# Nanobody mutations against a Thermoleophilia antibiotic biosynthesis monooxygenase

Target, antibiotic biosynthesis monooxygenase from Thermoleophilia: MAETVVVAVFNTKEGKEEALAEGLRNATEQTHKEEGCLLYALHRDVQEPTRFALIERWRSREDLDAHLQQPYITALGEIAGEILADPPQVHIMEPAPAGDAAKGALSGS

Starting nanobody (VHH), numbered sequentially along the chain: QVQLVETGGGLVQPGGSLRLSCTASGFTLHKQVNTWYRQAPGKQRELVAVINPKGDKTNYTDSVRGRFTISRDNTKNMVYLQMNSLKPEDTAVYYCNVFYPGSWGQGTQVTVSS

Here is the predicted structure of the unmutated complex.
């Protein structure tokens, strides 16, 4: 049983930064209630205010797939064209451990 | 491995119509939000249309609203973009994409003649 890691990058249209921030905060709050969600961490780029990132850990790929069908996630996808400049860049990954185990792991474990 | 294939592009006169199709192999489209994007030469890729998994909610970028219609046939695992009243500004390579994960295919060229 292998954890699934996701890195997702969002780039908004100019002026839509707070709309995306609000949508992602709501999605984050709901996602933290999902049993399969081990980490769901929202970040803002320090130099590019239109760029946001999610760093996620999921108990399984099946839990990630179930997450993607949740109403609060599909609602974000439905409004993405008004908010995002580009499609989200989503990378589904597995851990590739190296170095010190504590420093090489995502938090919470 | 997700493979997305776009078809239906071509050369058309201003005012004409085209219907683009998106299919997937190794993946089921009906579980995902699906989108069409386009990229004109020298420009960034832009969102064109989006459709929810059920197919009953859609949205469009302003420049195509009223002219383009996104639809899906989940029994055939297909998503479509009907493009009417085409303008030279619609000339681009058109891509379909799933919201998650974001995979890109080769795209299909649409050229509105001048």

All structures and binding effects described here are computed, not measured.

## Design 1: p.Asn52His, p.Phe99Ile, p.Tyr100His

Combining p.Asn52His in the binder's CDR2 with p.Phe99Ile and p.Tyr100His in CDR3 is predicted to impair binding relative to the starting nanobody. Neither sequence has a reliably placed complex, so contacts cannot explain the difference.

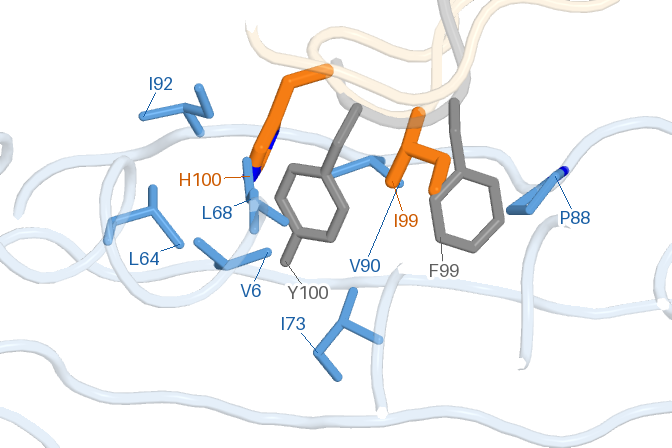
Mutations p.Tyr100His and p.Phe99Ile near target Leu68, Ile73, Pro88 and Val90, with old side chains gray, new ones orange and target residues blue. Dashes in these pictures mark polar contacts in a single prediction; the text follows the consensus of the predictions, so the two can differ.

## Design 2: p.Lys57Arg, p.Phe99Asn, p.Tyr100Asn

With p.Lys57Arg in CDR2 and p.Phe99Asn and p.Tyr100Asn in CDR3, the nanobody underperforms the start in silico. The positive charge at 57 is preserved, while two aromatic rings become small polar amides. The binding mode remains undefined.

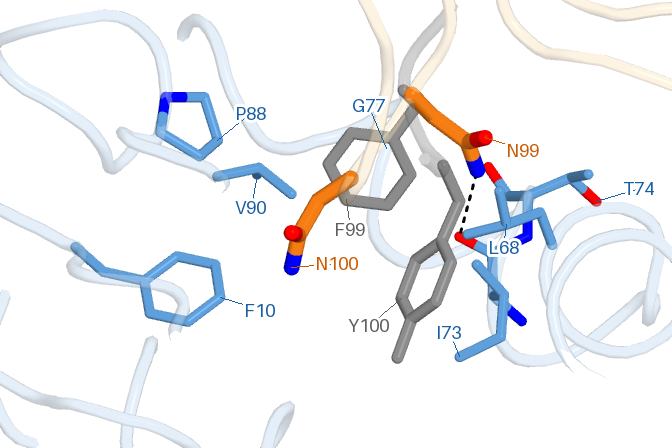
Mutations p.Tyr100Asn and p.Phe99Asn near target Phe10, Leu68, Ile73 and Pro88, with the old binder overlaid on the new pose.

## Design 3: p.Asn52Lys, p.Tyr100Phe

The pair p.Asn52Lys and p.Tyr100Phe is computed to be unfavorable compared with the start. Adding a charge to CDR2 and removing a hydroxyl from CDR3 yields no dependable pose from which to read a cause.

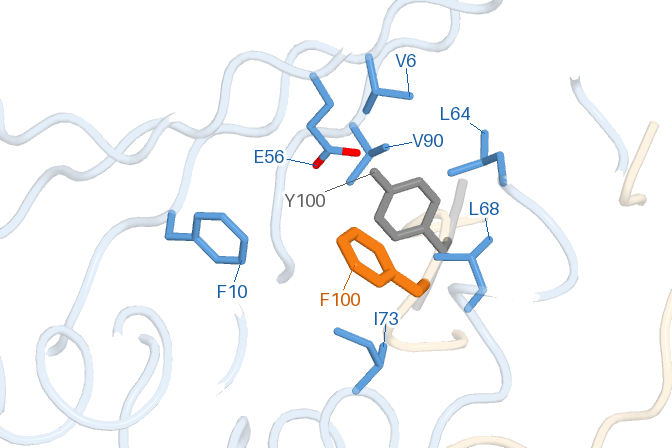
Mutation p.Tyr100Phe near target Phe10, Glu56, Leu68 and Val90.

## Design 4: p.Phe99Met, p.Gly102Arg

When p.Phe99Met and p.Gly102Arg enter CDR3, computed binding goes down. The loop gains a flexible hydrophobic side chain and a long cationic one, but its placement on the target is still uncertain. The starting nanobody remains the best design so far.

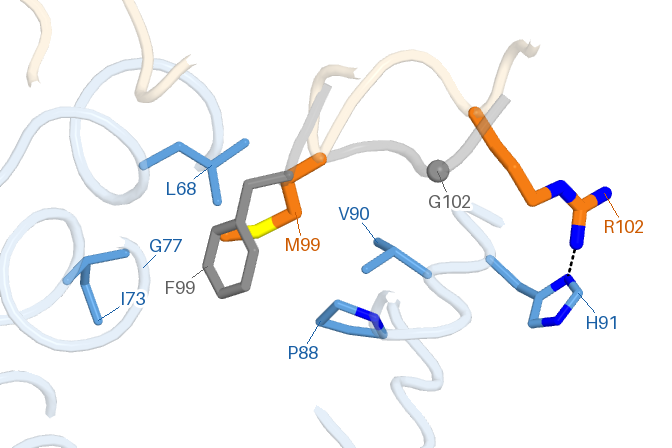
Mutations p.Phe99Met and p.Gly102Arg near target Ile73, Gly77, Pro88 and Val90.

## Design 5: p.Tyr100Leu, p.Pro101Gly

The adjacent CDR3 mutations p.Tyr100Leu and p.Pro101Gly are predicted to improve binding greatly, and this becomes the best design so far. A well-defined complex now appears. Binder Leu100 lies against target Phe10, Leu68, Pro88 and Val90, a hydrophobic patch drawn from strands, a helix and a loop, while Gly101 grazes target Val90. The unchanged binder Phe99 settles beside them.

Leucine plausibly fits this patch better than the larger, hydroxyl-bearing tyrosine, and glycine may allow a backbone shape that proline forbids. Their separate contributions are unresolved.

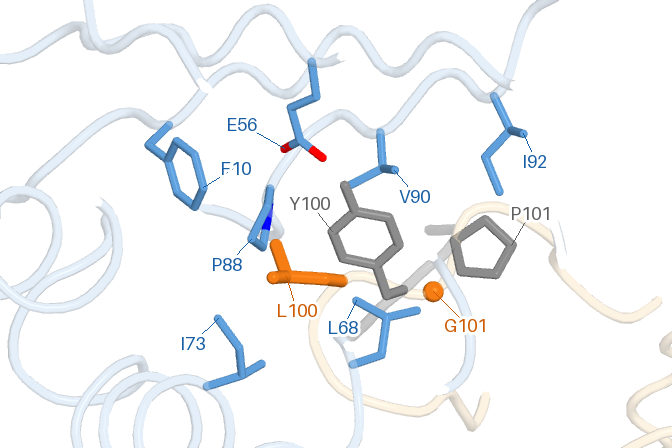
Mutations p.Tyr100Leu and p.Pro101Gly near target Phe10, Leu68, Pro88 and Val90.

## Design 6: p.Asn52His, p.Phe99Tyr, p.Leu100Tyr

Together, p.Asn52His, p.Phe99Tyr and p.Leu100Tyr are predicted to be severely damaging relative to design 5, and the defined pose disappears. In design 5, binder Asn52 touches target Glu78, Leu100 occupies its hydrophobic patch, and Phe99 covers target Ile73, Leu76, Gly77, Ala80 and Pro88. Tyrosine hydroxyls may be hard to bury on these nonpolar surfaces, although no one mutation can be blamed.

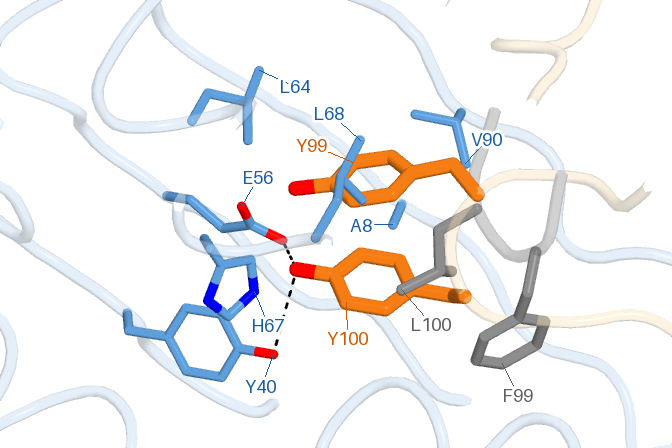
Mutations p.Leu100Tyr and p.Phe99Tyr near target Tyr40, Glu56, Leu68 and Val90.

## Design 7: p.Gln32Phe, p.Pro53Val

A design carrying p.Gln32Phe in CDR1 and p.Pro53Val in CDR2 underperforms design 5 in silico. Binder Phe32 presses on the target's helical Leu68 and Gln69, which Gln32 only brushes, and Val53 meets target Thr74 as the proline does. However, binder Phe99 loses target Ile73. The added CDR1 packing may come at the cost of how well CDR3 sits.

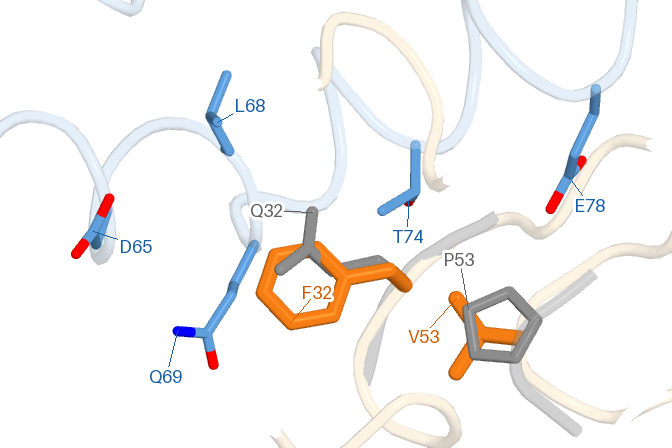
Mutations p.Gln32Phe and p.Pro53Val near target Leu68, Gln69 and Thr74.

## Design 8: p.Asn59Asp

On its own, p.Asn59Asp in CDR2 is predicted to impair binding. Binder Asn59 hydrogen-bonds to target Glu82, whereas Asp59 has no persistent partner. Aspartate lacks the amide donor and brings a negative charge toward target Glu82 and Glu78, so repulsion is a likely contributor.

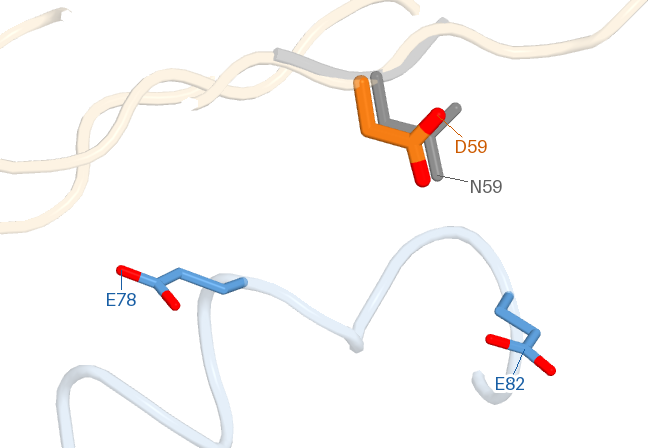
Mutation p.Asn59Asp near target Glu78 and Glu82.

## Design 9: p.Leu100Arg, p.Gly102Gln

Computed binding falls below that of design 5 with p.Leu100Arg and p.Gly102Gln. Binder Arg100 forms a salt bridge with target Glu56 and keeps Leu68, but gives up Phe10, Pro88 and Val90. Binder Gln102 rests on target Val90 and Ile92, where glycine only skims Val90. These gains apparently do not repay the loss of leucine's hydrophobic packing.

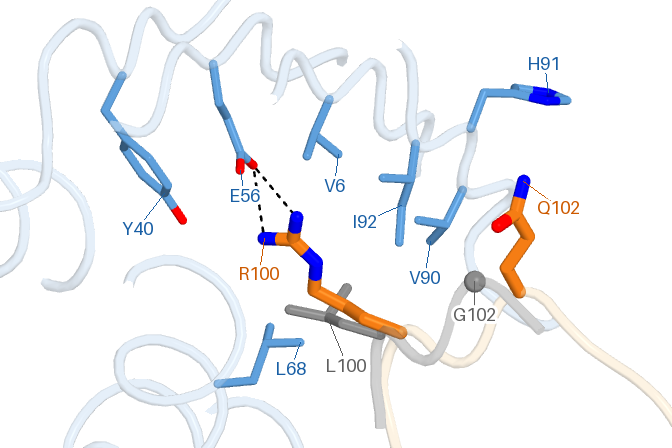
Mutations p.Leu100Arg and p.Gly102Gln near target Glu56, Leu68, Val90 and Ile92.

## Design 10: p.Asn52His, p.Gly101Trp, p.Gly102Trp

The combination of p.Asn52His, p.Gly101Trp and p.Gly102Trp is computed to be unfavorable. Binder His52 retains the contact with target Glu78. In place of the glycines' light touch on target Val90, Trp101 reaches Leu68 and Trp102 spreads over Arg61, Leu64, Val90 and Ile92. Meanwhile, binder Asn59 loses its hydrogen bond to target Glu82. The bulky rings may strain the loop or shift the binder, offsetting the extra contact.

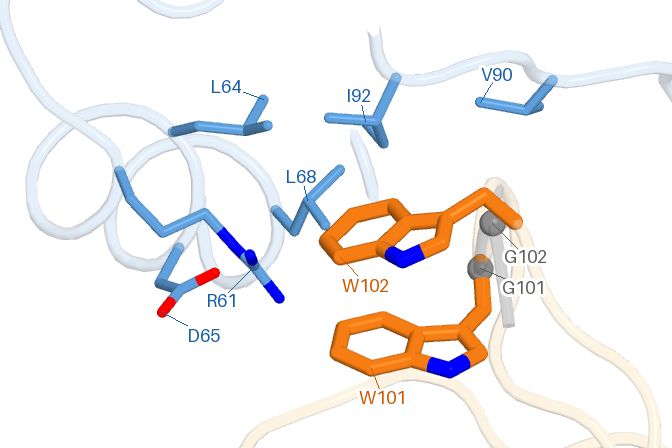
Mutations p.Gly102Trp and p.Gly101Trp near target Arg61, Leu64, Leu68, Val90 and Ile92.

## Design 11: p.Phe99Leu

The single mutation p.Phe99Leu sends computed binding sharply down from design 5, and the complex is no longer reliably placed. Binder Phe99 lies across the target's helical Ile73, Leu76, Gly77 and Ala80 and the loop residue Pro88. Small glycine and alanine residues leave room on a helix face for a flat ring. Because leucine is also hydrophobic, the result suggests that phenylalanine's size and shape matter here.

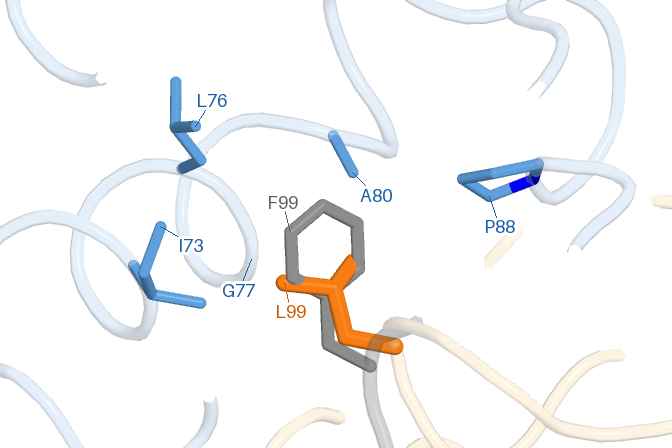
Mutation p.Phe99Leu near target Ile73, Leu76, Gly77, Ala80 and Pro88.

## Design 12: p.Lys31Glu, p.Phe99Thr

Pairing p.Lys31Glu in CDR1 with p.Phe99Thr is predicted to be highly damaging. No credible pose remains to preserve the contact of binder Lys31 with target Gln69 or the packing at 99. Given design 11, loss of the ring could suffice, so the effect of the charge reversal is unknown.

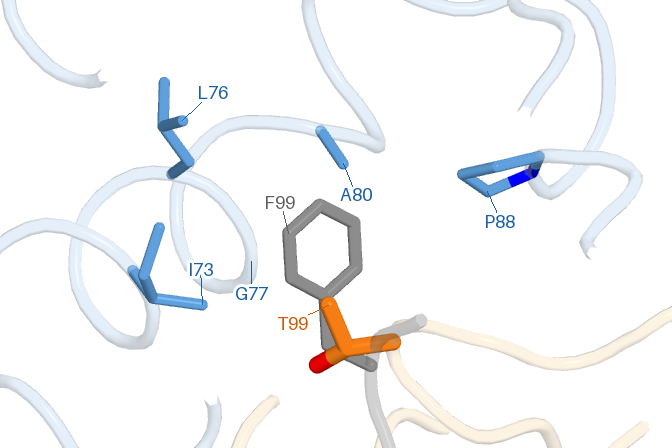
Mutation p.Phe99Thr near target Ile73, Leu76, Gly77, Ala80 and Pro88.

## Design 13: p.Phe99Leu, p.Gly101Val, p.Gly102Tyr

With p.Phe99Leu, p.Gly101Val and p.Gly102Tyr, the binder underperforms design 5 by a wide margin in silico. The pose again becomes uncertain, as it does with p.Phe99Leu alone. Enlarging the two glycines beside target Val90 does not compensate for the missing phenylalanine.

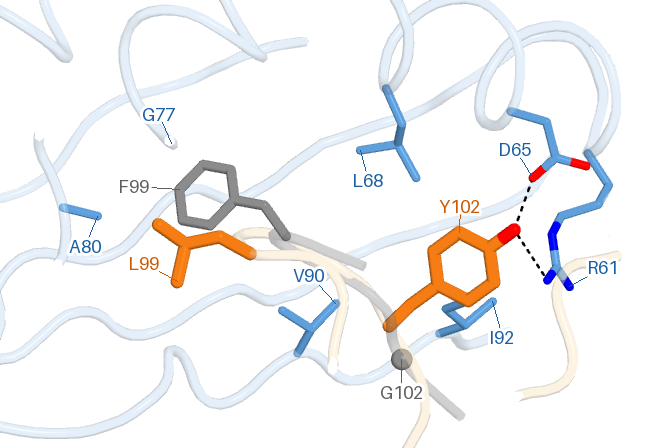
Mutations p.Phe99Leu and p.Gly102Tyr near target Leu68, Gly77, Ala80, Val90 and Ile92.

## Design 14: p.Lys31Asn

In CDR1, p.Lys31Asn is predicted to be tolerated, with binding essentially unchanged. Binder Asn31 keeps lysine's packing against target Gln69 and adds a hydrogen bond to it. An exposed hydrogen bond competes with water, which may explain the lack of benefit. Design 5 remains the best design so far.

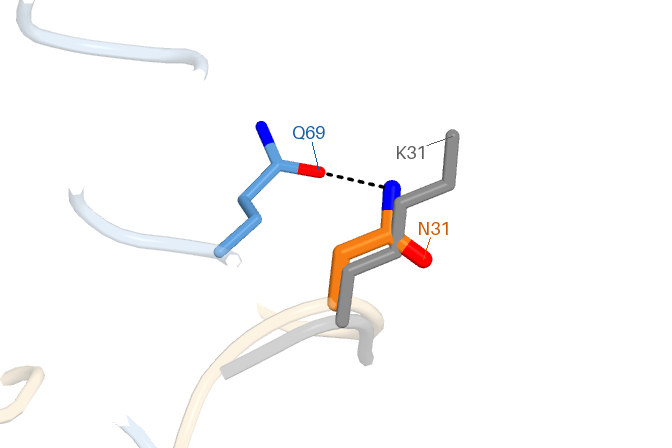
Mutation p.Lys31Asn near target Gln69.

## Design 15: p.His30Ser, p.Gln32Leu, p.Asn52Leu

The set p.His30Ser, p.Gln32Leu and p.Asn52Leu outperforms design 5 in silico, and all three are carried forward. Binder residue 30 has no lasting target contact before or after. Leu32 turns glutamine's marginal contact with target Leu68 and Gln69 into firm packing, and Leu52 lies against target Glu78 as asparagine does. Binder Leu100 also gains target Ile73.

Phe32 reaches the same residues in design 7, but there CDR3 loses an Ile73 contact. The smaller leucine may add nonpolar surface with less disturbance, although neither design isolates position 32.

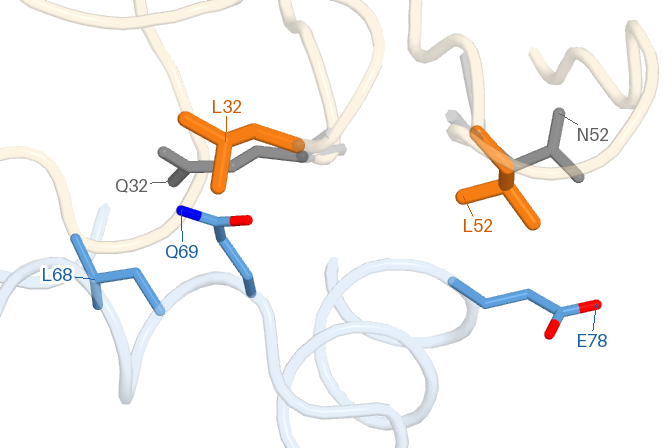
Mutations p.Gln32Leu and p.Asn52Leu near target Leu68, Gln69 and Glu78.

## Design 16: p.Gly55Thr

Added to design 15, p.Gly55Thr in CDR2 is predicted to be advantageous, giving a new best design so far. Neither glycine nor threonine holds a contact with the target. Elsewhere, binder Leu47 loses target Gly81 and binder Leu100 loses target Leu68. The contacts do not explain the gain; threonine might act indirectly by restricting the CDR2 backbone.

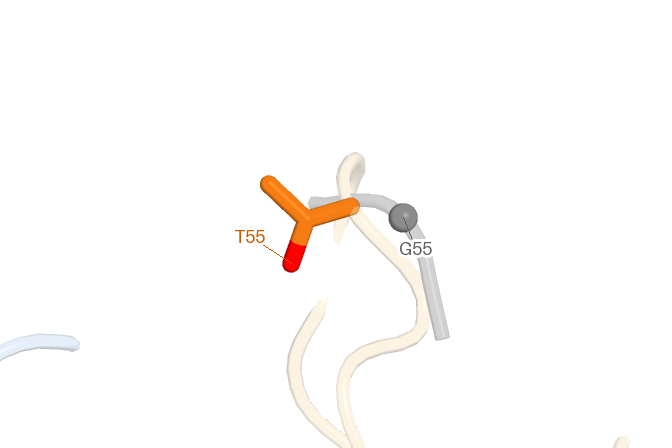
Mutation p.Gly55Thr, with no target residue close enough to be drawn.

## Design 17: p.Val33Asp, p.Leu100Met, p.Gly101Ala

Introducing p.Val33Asp in CDR1 with p.Leu100Met and p.Gly101Ala in CDR3 is predicted to impair binding severely, leaving no trustworthy pose. In design 16, binder Val33 sits on target Thr74 and Gly77, Leu100 meets Phe10, Ile73 and Pro88, and Gly101 brushes Leu68 and Ile92. Burying an aspartate against the helix is probably costly, but the altered shape at 100 and reduced flexibility at 101 could also contribute.

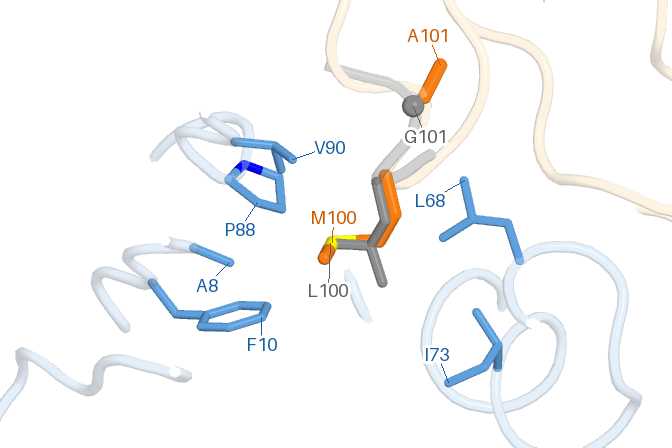
Mutations p.Leu100Met and p.Gly101Ala near target Phe10, Leu68, Ile73 and Pro88.

## Design 18: p.Asn59Leu

The mutation p.Asn59Leu is computed to be neutral relative to design 16 and is not retained. In this background binder Asn59 no longer has a stable target contact, so there is no hydrogen bond to lose. Leu59 adds packing against target Glu78 without evident benefit. Together with design 8, this suggests that the position accepts uncharged side chains more readily than an acidic one.

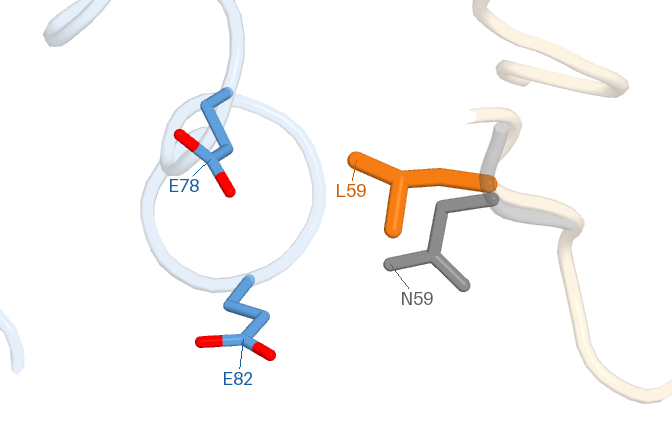
Mutation p.Asn59Leu near target Glu78 and Glu82.

## Overall best design

Design 16 is the overall best, with a confidently modelled interface and predicted binding far above that of the start. It carries p.His30Ser, p.Gln32Leu, p.Asn52Leu, p.Gly55Thr, p.Tyr100Leu and p.Pro101Gly.

Final sequence: QVQLVETGGGLVQPGGSLRLSCTASGFTLSKLVNTWYRQAPGKQRELVAVILPKTDKTNYTDSVRGRFTISRDNTKNMVYLQMNSLKPEDTAVYYCNVFLGGSWGQGTQVTVSS

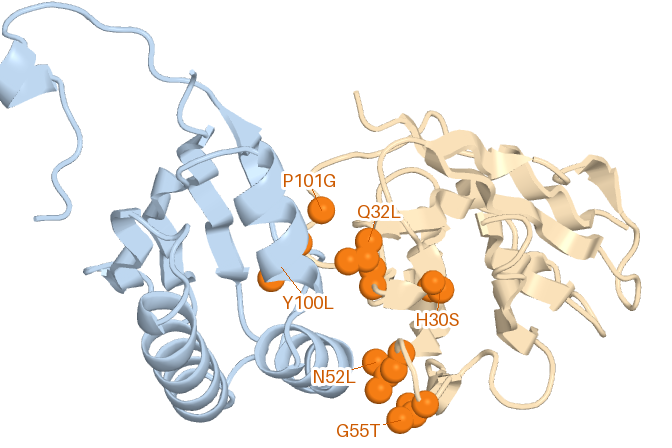
The final complex, with the target pale blue, the binder pale orange and side chains that differ from the start as orange spheres.

## What the target wants from a binder

The predictions favor a hydrophobic CDR3 core. Binder Phe99 has the clearest support: its ring covers target Ile73, Leu76, Gly77, Ala80 and Pro88, and even leucine cannot replace it. Next to it, they favor leucine at 100 against target Phe10, Ile73 and Pro88, followed by glycines at 101 and 102, although these positions are only tested in combinations.

Along the target's helices, the favored arrangement uses moderately sized nonpolar side chains: binder Leu32 on target Leu68 and Gln69, Val33 on Thr74 and Gly77, Leu52 on Thr74 and Glu78, and Pro53 on Thr74. Binder Lys57 forms a salt bridge with target Glu78, and either lysine or asparagine at 31 serves against target Gln69. The binder's framework residues Tyr37, Arg45 and Trp104 pack around target Pro87. Threonine is favored at binder position 55 despite making no steady contact.

The predictions argue against replacing Phe99 or placing an acidic residue near target Glu78 and Glu82. Less directly, they disfavor charged residues at binder positions 33 and 100 and bulky ones at 101 and 102. An added hydrogen bond, salt bridge or aromatic contact is not enough to raise predicted binding, particularly when it comes at the expense of the packing of Phe99 and Leu100.